# Tuning a nanobody against a KTSC domain-containing protein

The target is a KTSC domain-containing protein from Flavobacteriaceae: MRSILMLLLLFLASNNSFSQNYAIPLGTDKYLTCDELETLIVKKCELKYGWDDYELKSSFLEKIKLYSRHTSNFALVKMKDNDSYYVYCNISNDNFELFRVFIETGHNSGKLFNEYISPNKCDCK

The starting nanobody, numbered sequentially rather than by an antibody scheme: QVQLQESGGGLVQAGDSLRLSCTTSGSTSRIKVTGWFRQAPGEEREFGASIVYDGKTYYADSVKGRFTISRDNAKNTVYLQMNSLKAEDTAVYYCAALVRLSSGSTDWYYYWGQGTQVTVSS

Predicted complex (target, then binder):
Amino acid sequence: MRSILMLLLLFLASNNSFSQNYAIPLGTDKYLTCDELETLIVKKCELKYGWDDYELKSSFLEKIKLYSRHTSNFALVKMKDNDSYYVYCNISNDNFELFRVFIETGHNSGKLFNEYISPNKCDCK
Amino acid sequence: QVQLQESGGGLVQAGDSLRLSCTTSGSTSRIKVTGWFRQAPGEEREFGASIVYDGKTYYADSVKGRFTISRDNAKNTVYLQMNSLKAEDTAVYYCAALVRLSSGSTDWYYYWGQGTQVTVSS
Repeated sequence: MRSILMLLLLFLASNNSFSQNYAIPLGTDKYLTCDELETLIVKKCELKYGWDDYELKSSFLEKIKLYSRHTSNFALVKMKDNDSYYVYCNISNDNFELFRVFIETGHNSGKLFNEYISPNKCDCK
Repeated sequence: QVQLQESGGGLVQAGDSLRLSCTTSGSTSRIKVTGWFRQAPGEEREFGASIVYDGKTYYADSVKGRFTISRDNAKNTVYLQMNSLKAEDTAVYYCAALVRLSSGSTDWYYYWGQGTQVTVSS
């Protein structure tokens, strides 16, 4: 069953307080800058996996850290030409684990990042 | 449980081609990735090629352009076509299947075949 009213209610419910859906699993409905979001992820989430430049052997990736809180998965990614971390949100459990297993079995890290992490860049400022 | 049976290994000359097969049986619907790894004498096992359930493929730099991985779902078989073989391709080739243990699990496990010898003489 599909309903226009159901779609309208979903639209209205997501209008303001949930504009950054990824922040709600971190315990806030505030708008966050990317720096604030990074800080909150490090503070509130468990660091599950991490890889440095030596392990990634990539032309553009320097460091990747995968974080989890409850059912929510995040990544912090440092590129070689940028001092700031990029923040990735709402990574599915399957993509989270495939990425980890593929890195650990010698697959190309740049291709893996582009396939499993890059599409989930957080909408932050 | 997943069982893997490799075949197609042998002795060939440099420049030749060889096709390896990996037939899987058991709980094959849980297989997410099938791949080929290889181990030369005195070396660690290294990644060669893999194919994901959705058709995406990955290759080690050392074999890219010479090896092609493919799958026949009707036969539960993954192939490794190895062209322009070199002496340094000499190794035991292992088929491996990455399986999600259950639909709700975050635990994933590799099952390994027993390996097939490929020897490339110059």

Every structure and every effect on binding described here comes from computer prediction, not from measurement.

## The binder residues around target F102 and H107

Binder S50 hydrogen-bonds to target H107, Y58 rests on target F102, H107, K111 and L112, and Y110 lies against target V101 and T105. True or false: a variant with S50R, Y58V and Y110T would outperform the starting design.

Prediction: False, it would underperform by a wide margin. No reliable complex emerges, so there are no new contacts to inspect. Losing two aromatic rings while forcing arginine into a serine's space probably spoils the fit.

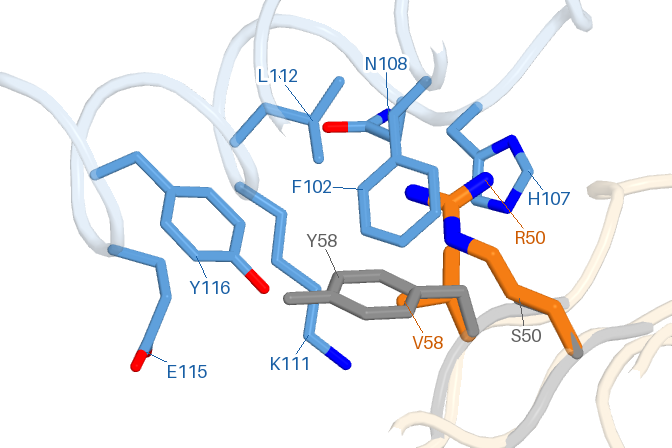
Y58V and S50R, overlaid on the earlier pose near target F102, H107 and K111, with old side chains gray, new ones orange and target residues blue. Dashes in these pictures mark polar contacts in a single prediction; the discussion ignores those that don't recur across predictions.

Binder V33 touches target F102, close to the patch held by binder S50 and Y58. True or false: V33I, S50H and Y58T would boost affinity.

Prediction: False; affinity drops sharply, and the binder's placement is again uncertain. Both variants so far enlarge position 50 and remove the ring at 58, so either change could be responsible.

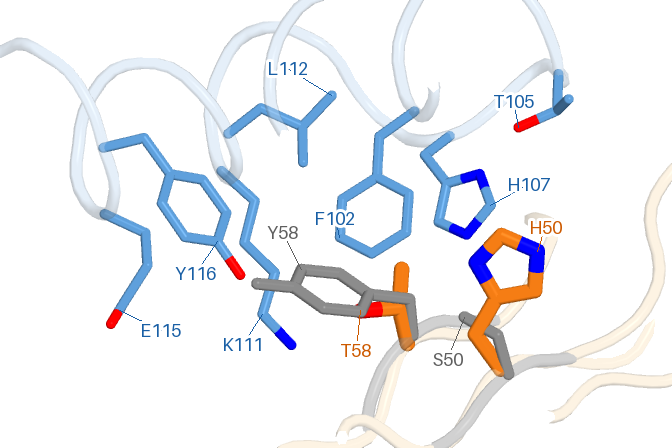
Y58T and S50H, overlaid on the earlier pose near target F102, H107 and L112.

## CDR3 and its neighbours along the target helix

In CDR3, binder S105 has no lasting contact and T106 only grazes target E97. Is there any binding benefit from S105H with T106S?

Prediction: Yes, a benefit, and this becomes the best design so far. Binder H105 hydrogen-bonds to target N73 and E97 and lies against target N93, F96 and E97, while S106 remains marginal. Histidine offers both a flat ring and polar nitrogens, which plausibly suits this mixed surface, although the edits are not tested separately.

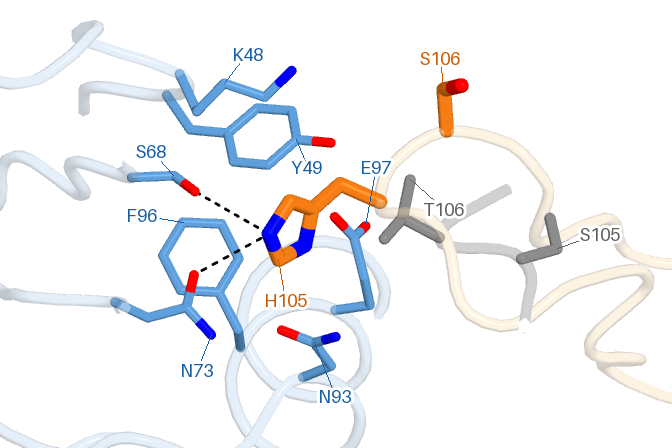
S105H and T106S near target N73, N93, F96 and E97, with the old binder overlaid on the new pose.

Binder V52 contacts target F102, and binder L98 contacts target V101. Binder R100 forms a salt bridge with target D94, and binder W108 covers target D94, E97 and L98. What is the call on V52N, L98I, R100I and W108V: keep, cut or indifferent?

Prediction: Cut; binding worsens greatly, with no dependable docking. Removing a charge pair and a large ring while making a greasy contact polar may simply cost too much at once.

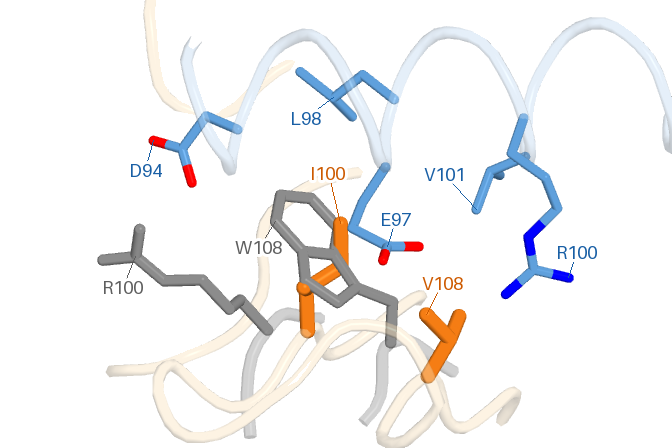
W108V and R100I beside target D94, E97 and L98.

Binder V52 meets target F102 with a small, branched side chain. Does V52F alone disrupt the association?

Prediction: Yes, association is severely disrupted, and the model cannot settle on a binding mode. Phenylalanine keeps the position hydrophobic, so the likely problem is too little room for its ring.

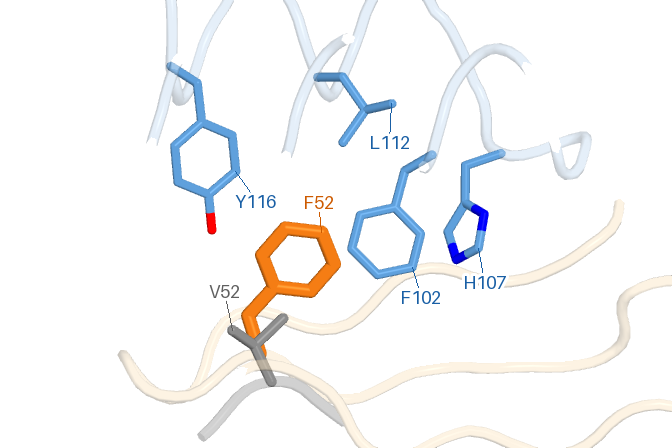
V52F beside target F102, H107, L112 and Y116.

Binder K56 pairs with target E115, and binder R100 with target D94. Binder Y58 now also hydrogen-bonds to target Y116, while S106 brushes target E97. A colleague thinks a variant with K56Y, Y58W, R100N and S106P binds more poorly than the best design so far. Is that true?

Prediction: Yes, the colleague is right. Binder W58 spreads onto target E115 and Y116, and P106 meets target N93 and E97. However, both salt bridges vanish, as do the hydrogen bonds from binder S50 to target H107 and from the binder T57 backbone to target K111. The extra packing apparently cannot repay those losses.

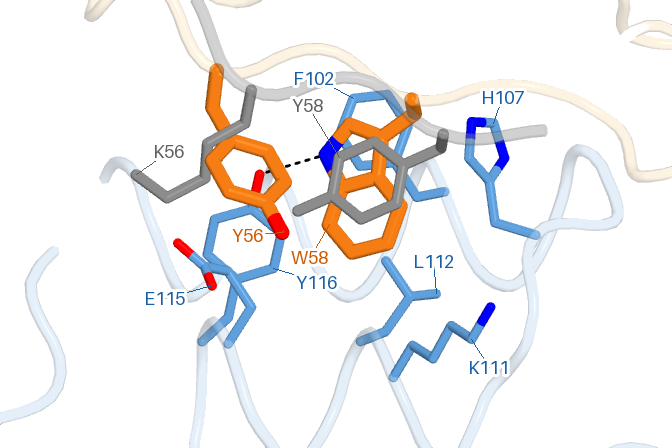
Y58W and K56Y near target F102, K111, E115 and Y116.

Binder S103 skims target N93, G104 has no regular partner, and Y110 rests on target V101 and T105. True or false: a variant with S103D, G104N and Y110P would outperform the best design so far.

Prediction: False, it would fall far behind, with no trustworthy pose. Proline restricts the backbone and replacing glycine removes flexibility, so CDR3 may lose its shape. The new aspartate could also be unwelcome near acidic target D94 and E97.

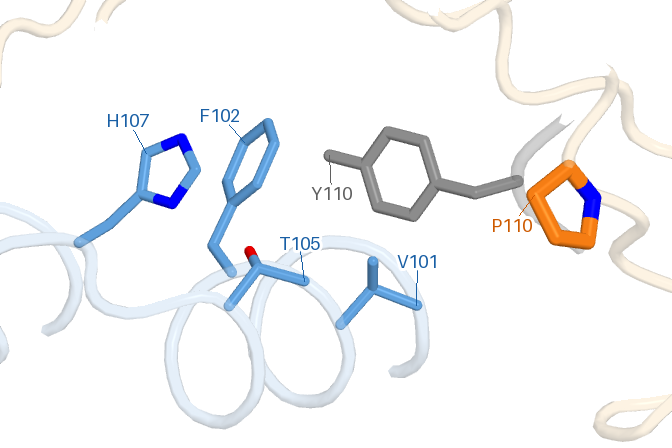
Y110P near target V101, F102 and T105.

Binder V33 touches target F102 and binder L98 touches target V101, while binder Y53 and G104 make no consistent contact. True or false: V33I, Y53L, L98I and G104R would boost affinity.

Prediction: False; affinity goes down. Binder I33 adds a contact with target L98, I98 keeps target V101, and the other two edits find no partner. Binder K32 loses a salt bridge to target D94, while target K111 loses binder T57 and Y58 and sits near the like charge of binder K64. These indirect changes may explain the decline.

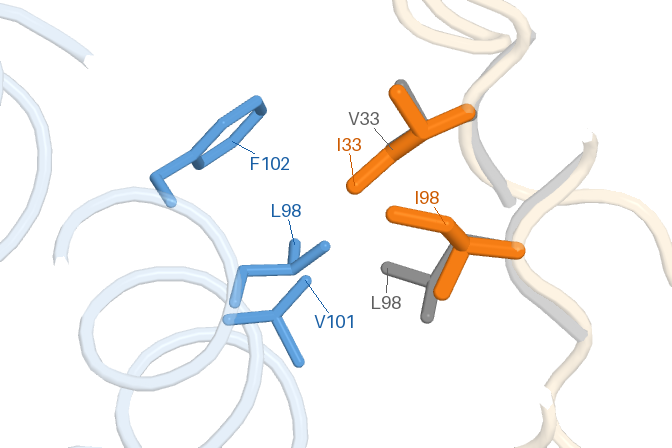
V33I and L98I beside target L98, V101 and F102.

Binder V52 sits on target F102, and binder H105 engages target N73, N93, F96 and E97. Is there any benefit from V52L with H105A?

Prediction: None; the pair is a liability. Binder L52 still reaches target F102, but A105 retains only a contact with target E97. Binder K32 and W108 also let go of target D94. Losing the histidine's hydrogen bonds is a plausible cause, though leucine may crowd position 52 too.

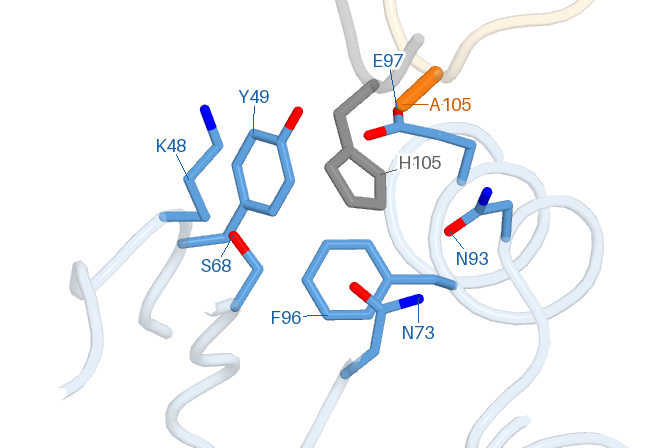
H105A near target N73, N93, F96 and E97.

## Binder positions 58, 98, 108 and 110

Binder Y58 lies on the target F102 patch and hydrogen-bonds to target Y116. Binder L98 touches target V101, and S103 just reaches target N93. Keep, cut or indifferent on Y58F, L98F and S103N?

Prediction: Keep; binding improves, and all three edits carry forward. Binder F58 gives up the hydrogen bond but packs against target F102, H107, L112 and Y116. Binder F98 spans target V101 and T105, and N103 makes a backbone hydrogen bond with target N93. Binder W108 gains a hydrogen bond to target E97. Fuller coverage of the helix may be the advantage, but no single edit can claim it.

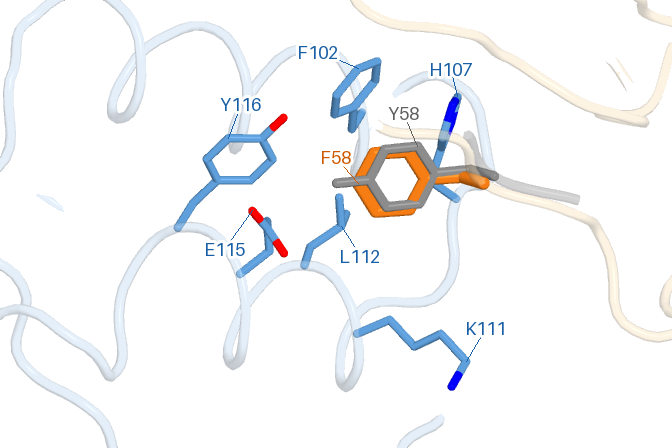
Y58F among target F102, H107, L112 and Y116.

Binder W108 now hydrogen-bonds to target E97 and covers target E97, L98 and V101. Does W108Y disrupt the association?

Prediction: Yes, association is weakened. Binder Y108 shifts toward target N93 and D94, hydrogen-bonding to the side chain and backbone of D94. It leaves target L98 and V101, and binder F98 slips off target T105. In this setting, the new polar bonds seem worth less than tryptophan's hydrophobic cover.

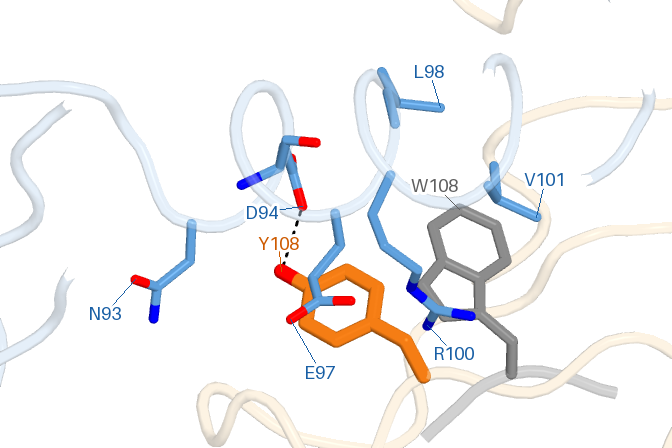
W108Y beside target N93, D94, E97 and V101.

Binder Y110 is now left touching only target V101. Is a colleague correct that the Y110L variant binds more poorly than the best design so far?

Prediction: No, it binds more strongly, and the edit is kept. Binder L110 only brushes target V101 and T105, and the hydrogen bond from binder W108 moves to the backbone of target E97. These contacts do not readily explain the gain.

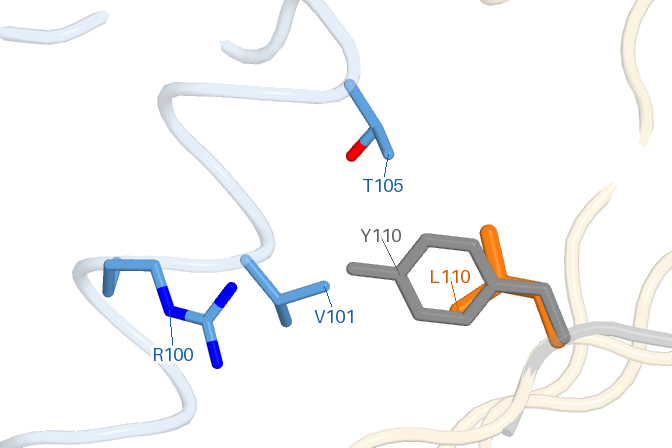
Y110L near target R100, V101 and T105.

Binder K56 pairs with target E115, F58 covers the target F102 patch, and W108 lies across target E97, L98 and V101. Binder H105 now hydrogen-bonds to target S68, N73 and E97. True or false: a variant with K56I, F58Y, H105S and W108Y would outperform the best design so far.

Prediction: False, it would underperform. Binder I56 touches target E115 without a salt bridge, Y58 keeps only target F102 and H107, S105 scarcely reaches target N93, and Y108 turns to target D94. Several anchors weaken together, which probably accounts for the loss.

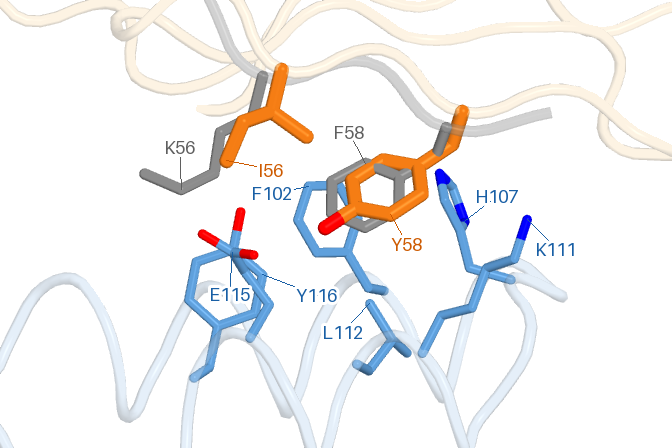
F58Y and K56I near target F102, H107 and E115.

Binder F58 contacts target F102, H107, L112 and Y116, and W108 hydrogen-bonds to the backbone of target E97. True or false: F58Y with W108F would boost affinity.

Prediction: False; affinity goes down. Binder Y58 regains its hydrogen bond to target Y116. Binder F108 covers the same target residues as tryptophan but has no ring NH to bond with E97. That missing bond or the smaller ring may matter, though Y58 could contribute.

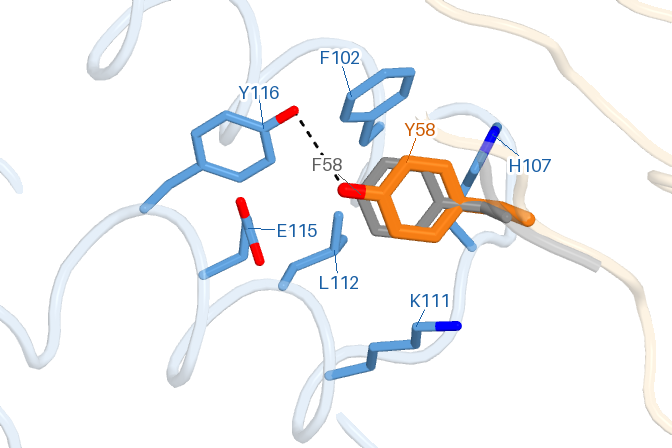
F58Y near target F102, K111, L112 and Y116.

## The binder's rings along the target helix

Binder F98 now spans target V101, F102 and T105, while binder H105 and W108 both grip target E97. Is there any benefit from F98L, H105S and W108Y?

Prediction: None; they are a serious liability. Binder L98 touches only target V101, S105 loses steady contact, and Y108 bonds to target D94. Binder F58 also leaves target F102. Shrinking three rings together probably leaves too little of the helix covered.

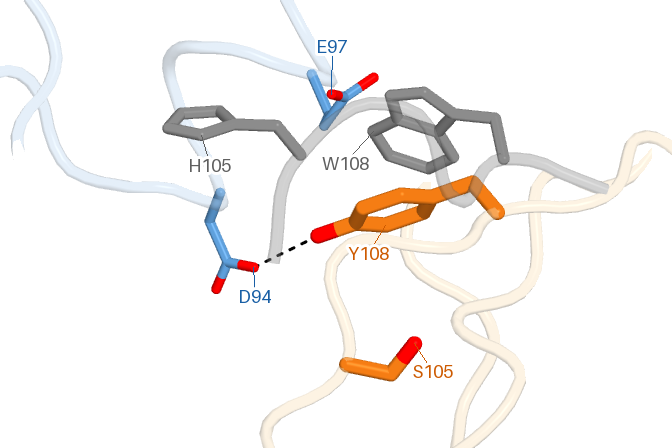
H105S and W108Y near target D94 and E97, with the old binder overlaid on the new pose.

Binder F58 and F98 both press on target F102, and L110 lightly meets target V101 and T105. Keep, cut or indifferent on F58Q, F98N and L110R?

Prediction: Cut; binding becomes much worse, and no convincing complex forms. Polar and charged groups likely pay a high price for shedding water against this largely hydrophobic face.

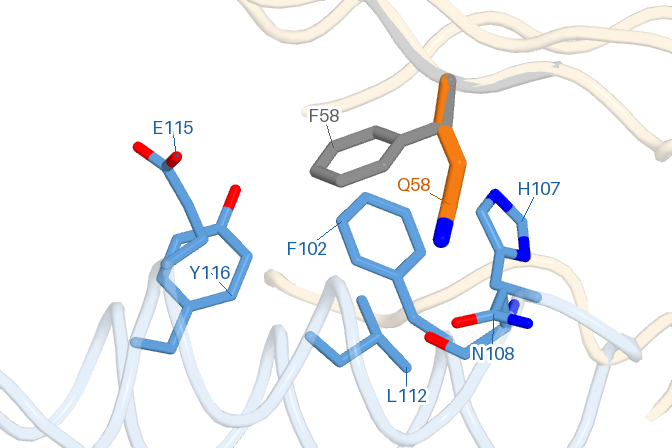
F58Q, overlaid on the earlier pose near target F102, H107, L112 and Y116.

Binder S106 now hydrogen-bonds to target Y49 and E97, W108 lies over target E97, L98 and V101, and F58 holds the target F102 patch. Do F58Y, S106T and W108Y disrupt the association?

Prediction: Yes, association suffers. Binder T106 has no stable partner, Y58 loses target Y116, and Y108 again bonds to target D94. Binder F98 moves from target F102 and T105 toward target E97 and L98, perhaps leaving the hydrophobic centre less well filled.

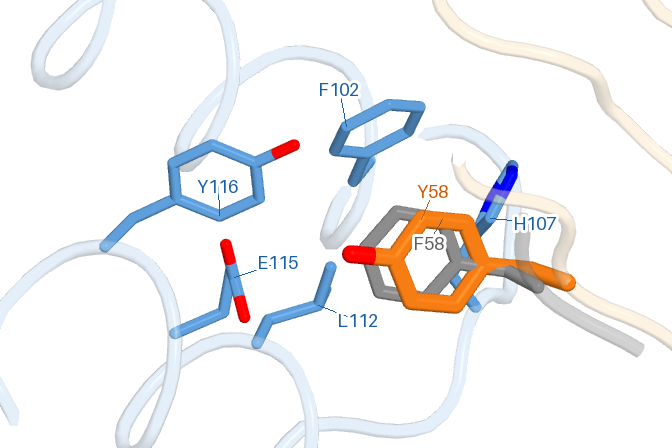
F58Y near target F102, H107, L112 and Y116.

Binder V33 and F58 both touch target F102, S102 has no lasting contact, and W108 covers target E97, L98 and V101. A colleague expects V33F, F58Y, S102G and W108Y to weaken binding. Is that so?

Prediction: No, this variant binds more strongly, and its edits are kept. Binder F33 packs against target V101 and F102, Y58 holds target F102 and H107, Y108 bonds to target D94, and G102 stays out of contact. Binder F98 again leaves target F102, but this time F33 may fill the gap. That could explain why Y108 works here after earlier losses, although the glycine might also help by loosening the loop.

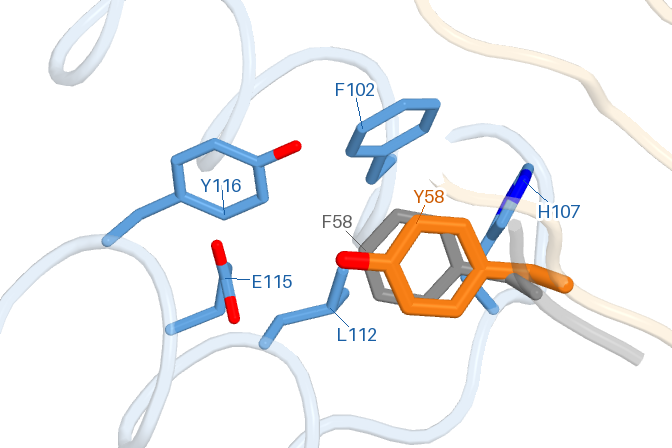
F58Y beside target F102, H107, L112 and Y116.

## What this target wants from a binder

That last variant is the best design overall, predicted to bind far better than the start and with a confidently modelled interface: QVQLQESGGGLVQAGDSLRLSCTTSGSTSRIKFTGWFRQAPGEEREFGASIVYDGKTYYADSVKGRFTISRDNAKNTVYLQMNSLKAEDTAVYYCAAFVRLGNGHSDYYLYWGQGTQVTVSS

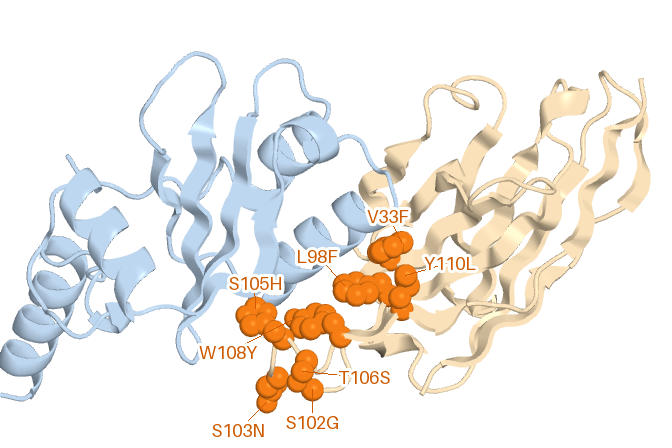
The final complex, with the target pale blue, the binder pale orange and side chains that differ from the start as orange spheres.

The predictions favor hydrophobic cover over target V101 and F102, supplied by phenylalanines at binder 33 and 98, a compact valine at 52, and tyrosine or phenylalanine at 58. Binder F37 and F47 extend that cover to target T105, G106 and H107, with the small S50 bonding to H107. At binder 110, leucine is preferred to tyrosine.

At the polar end of the site, they favor histidine at binder 105, reaching target S68, N73, N93 and E97, along with N103 beside target N93 and positive charges at binder 32 and 100 for target D94. Binder 108 suits a ring that can donate a hydrogen bond: tryptophan in most settings, and tyrosine when accompanied by F33, Y58 and G102.

They argue against a bulky ring at binder 52, and against combinations that enlarge 50, strip the rings from 58 or 105, remove the charges at 56 or 100, introduce proline into CDR3, or put polar side chains on the hydrophobic centre.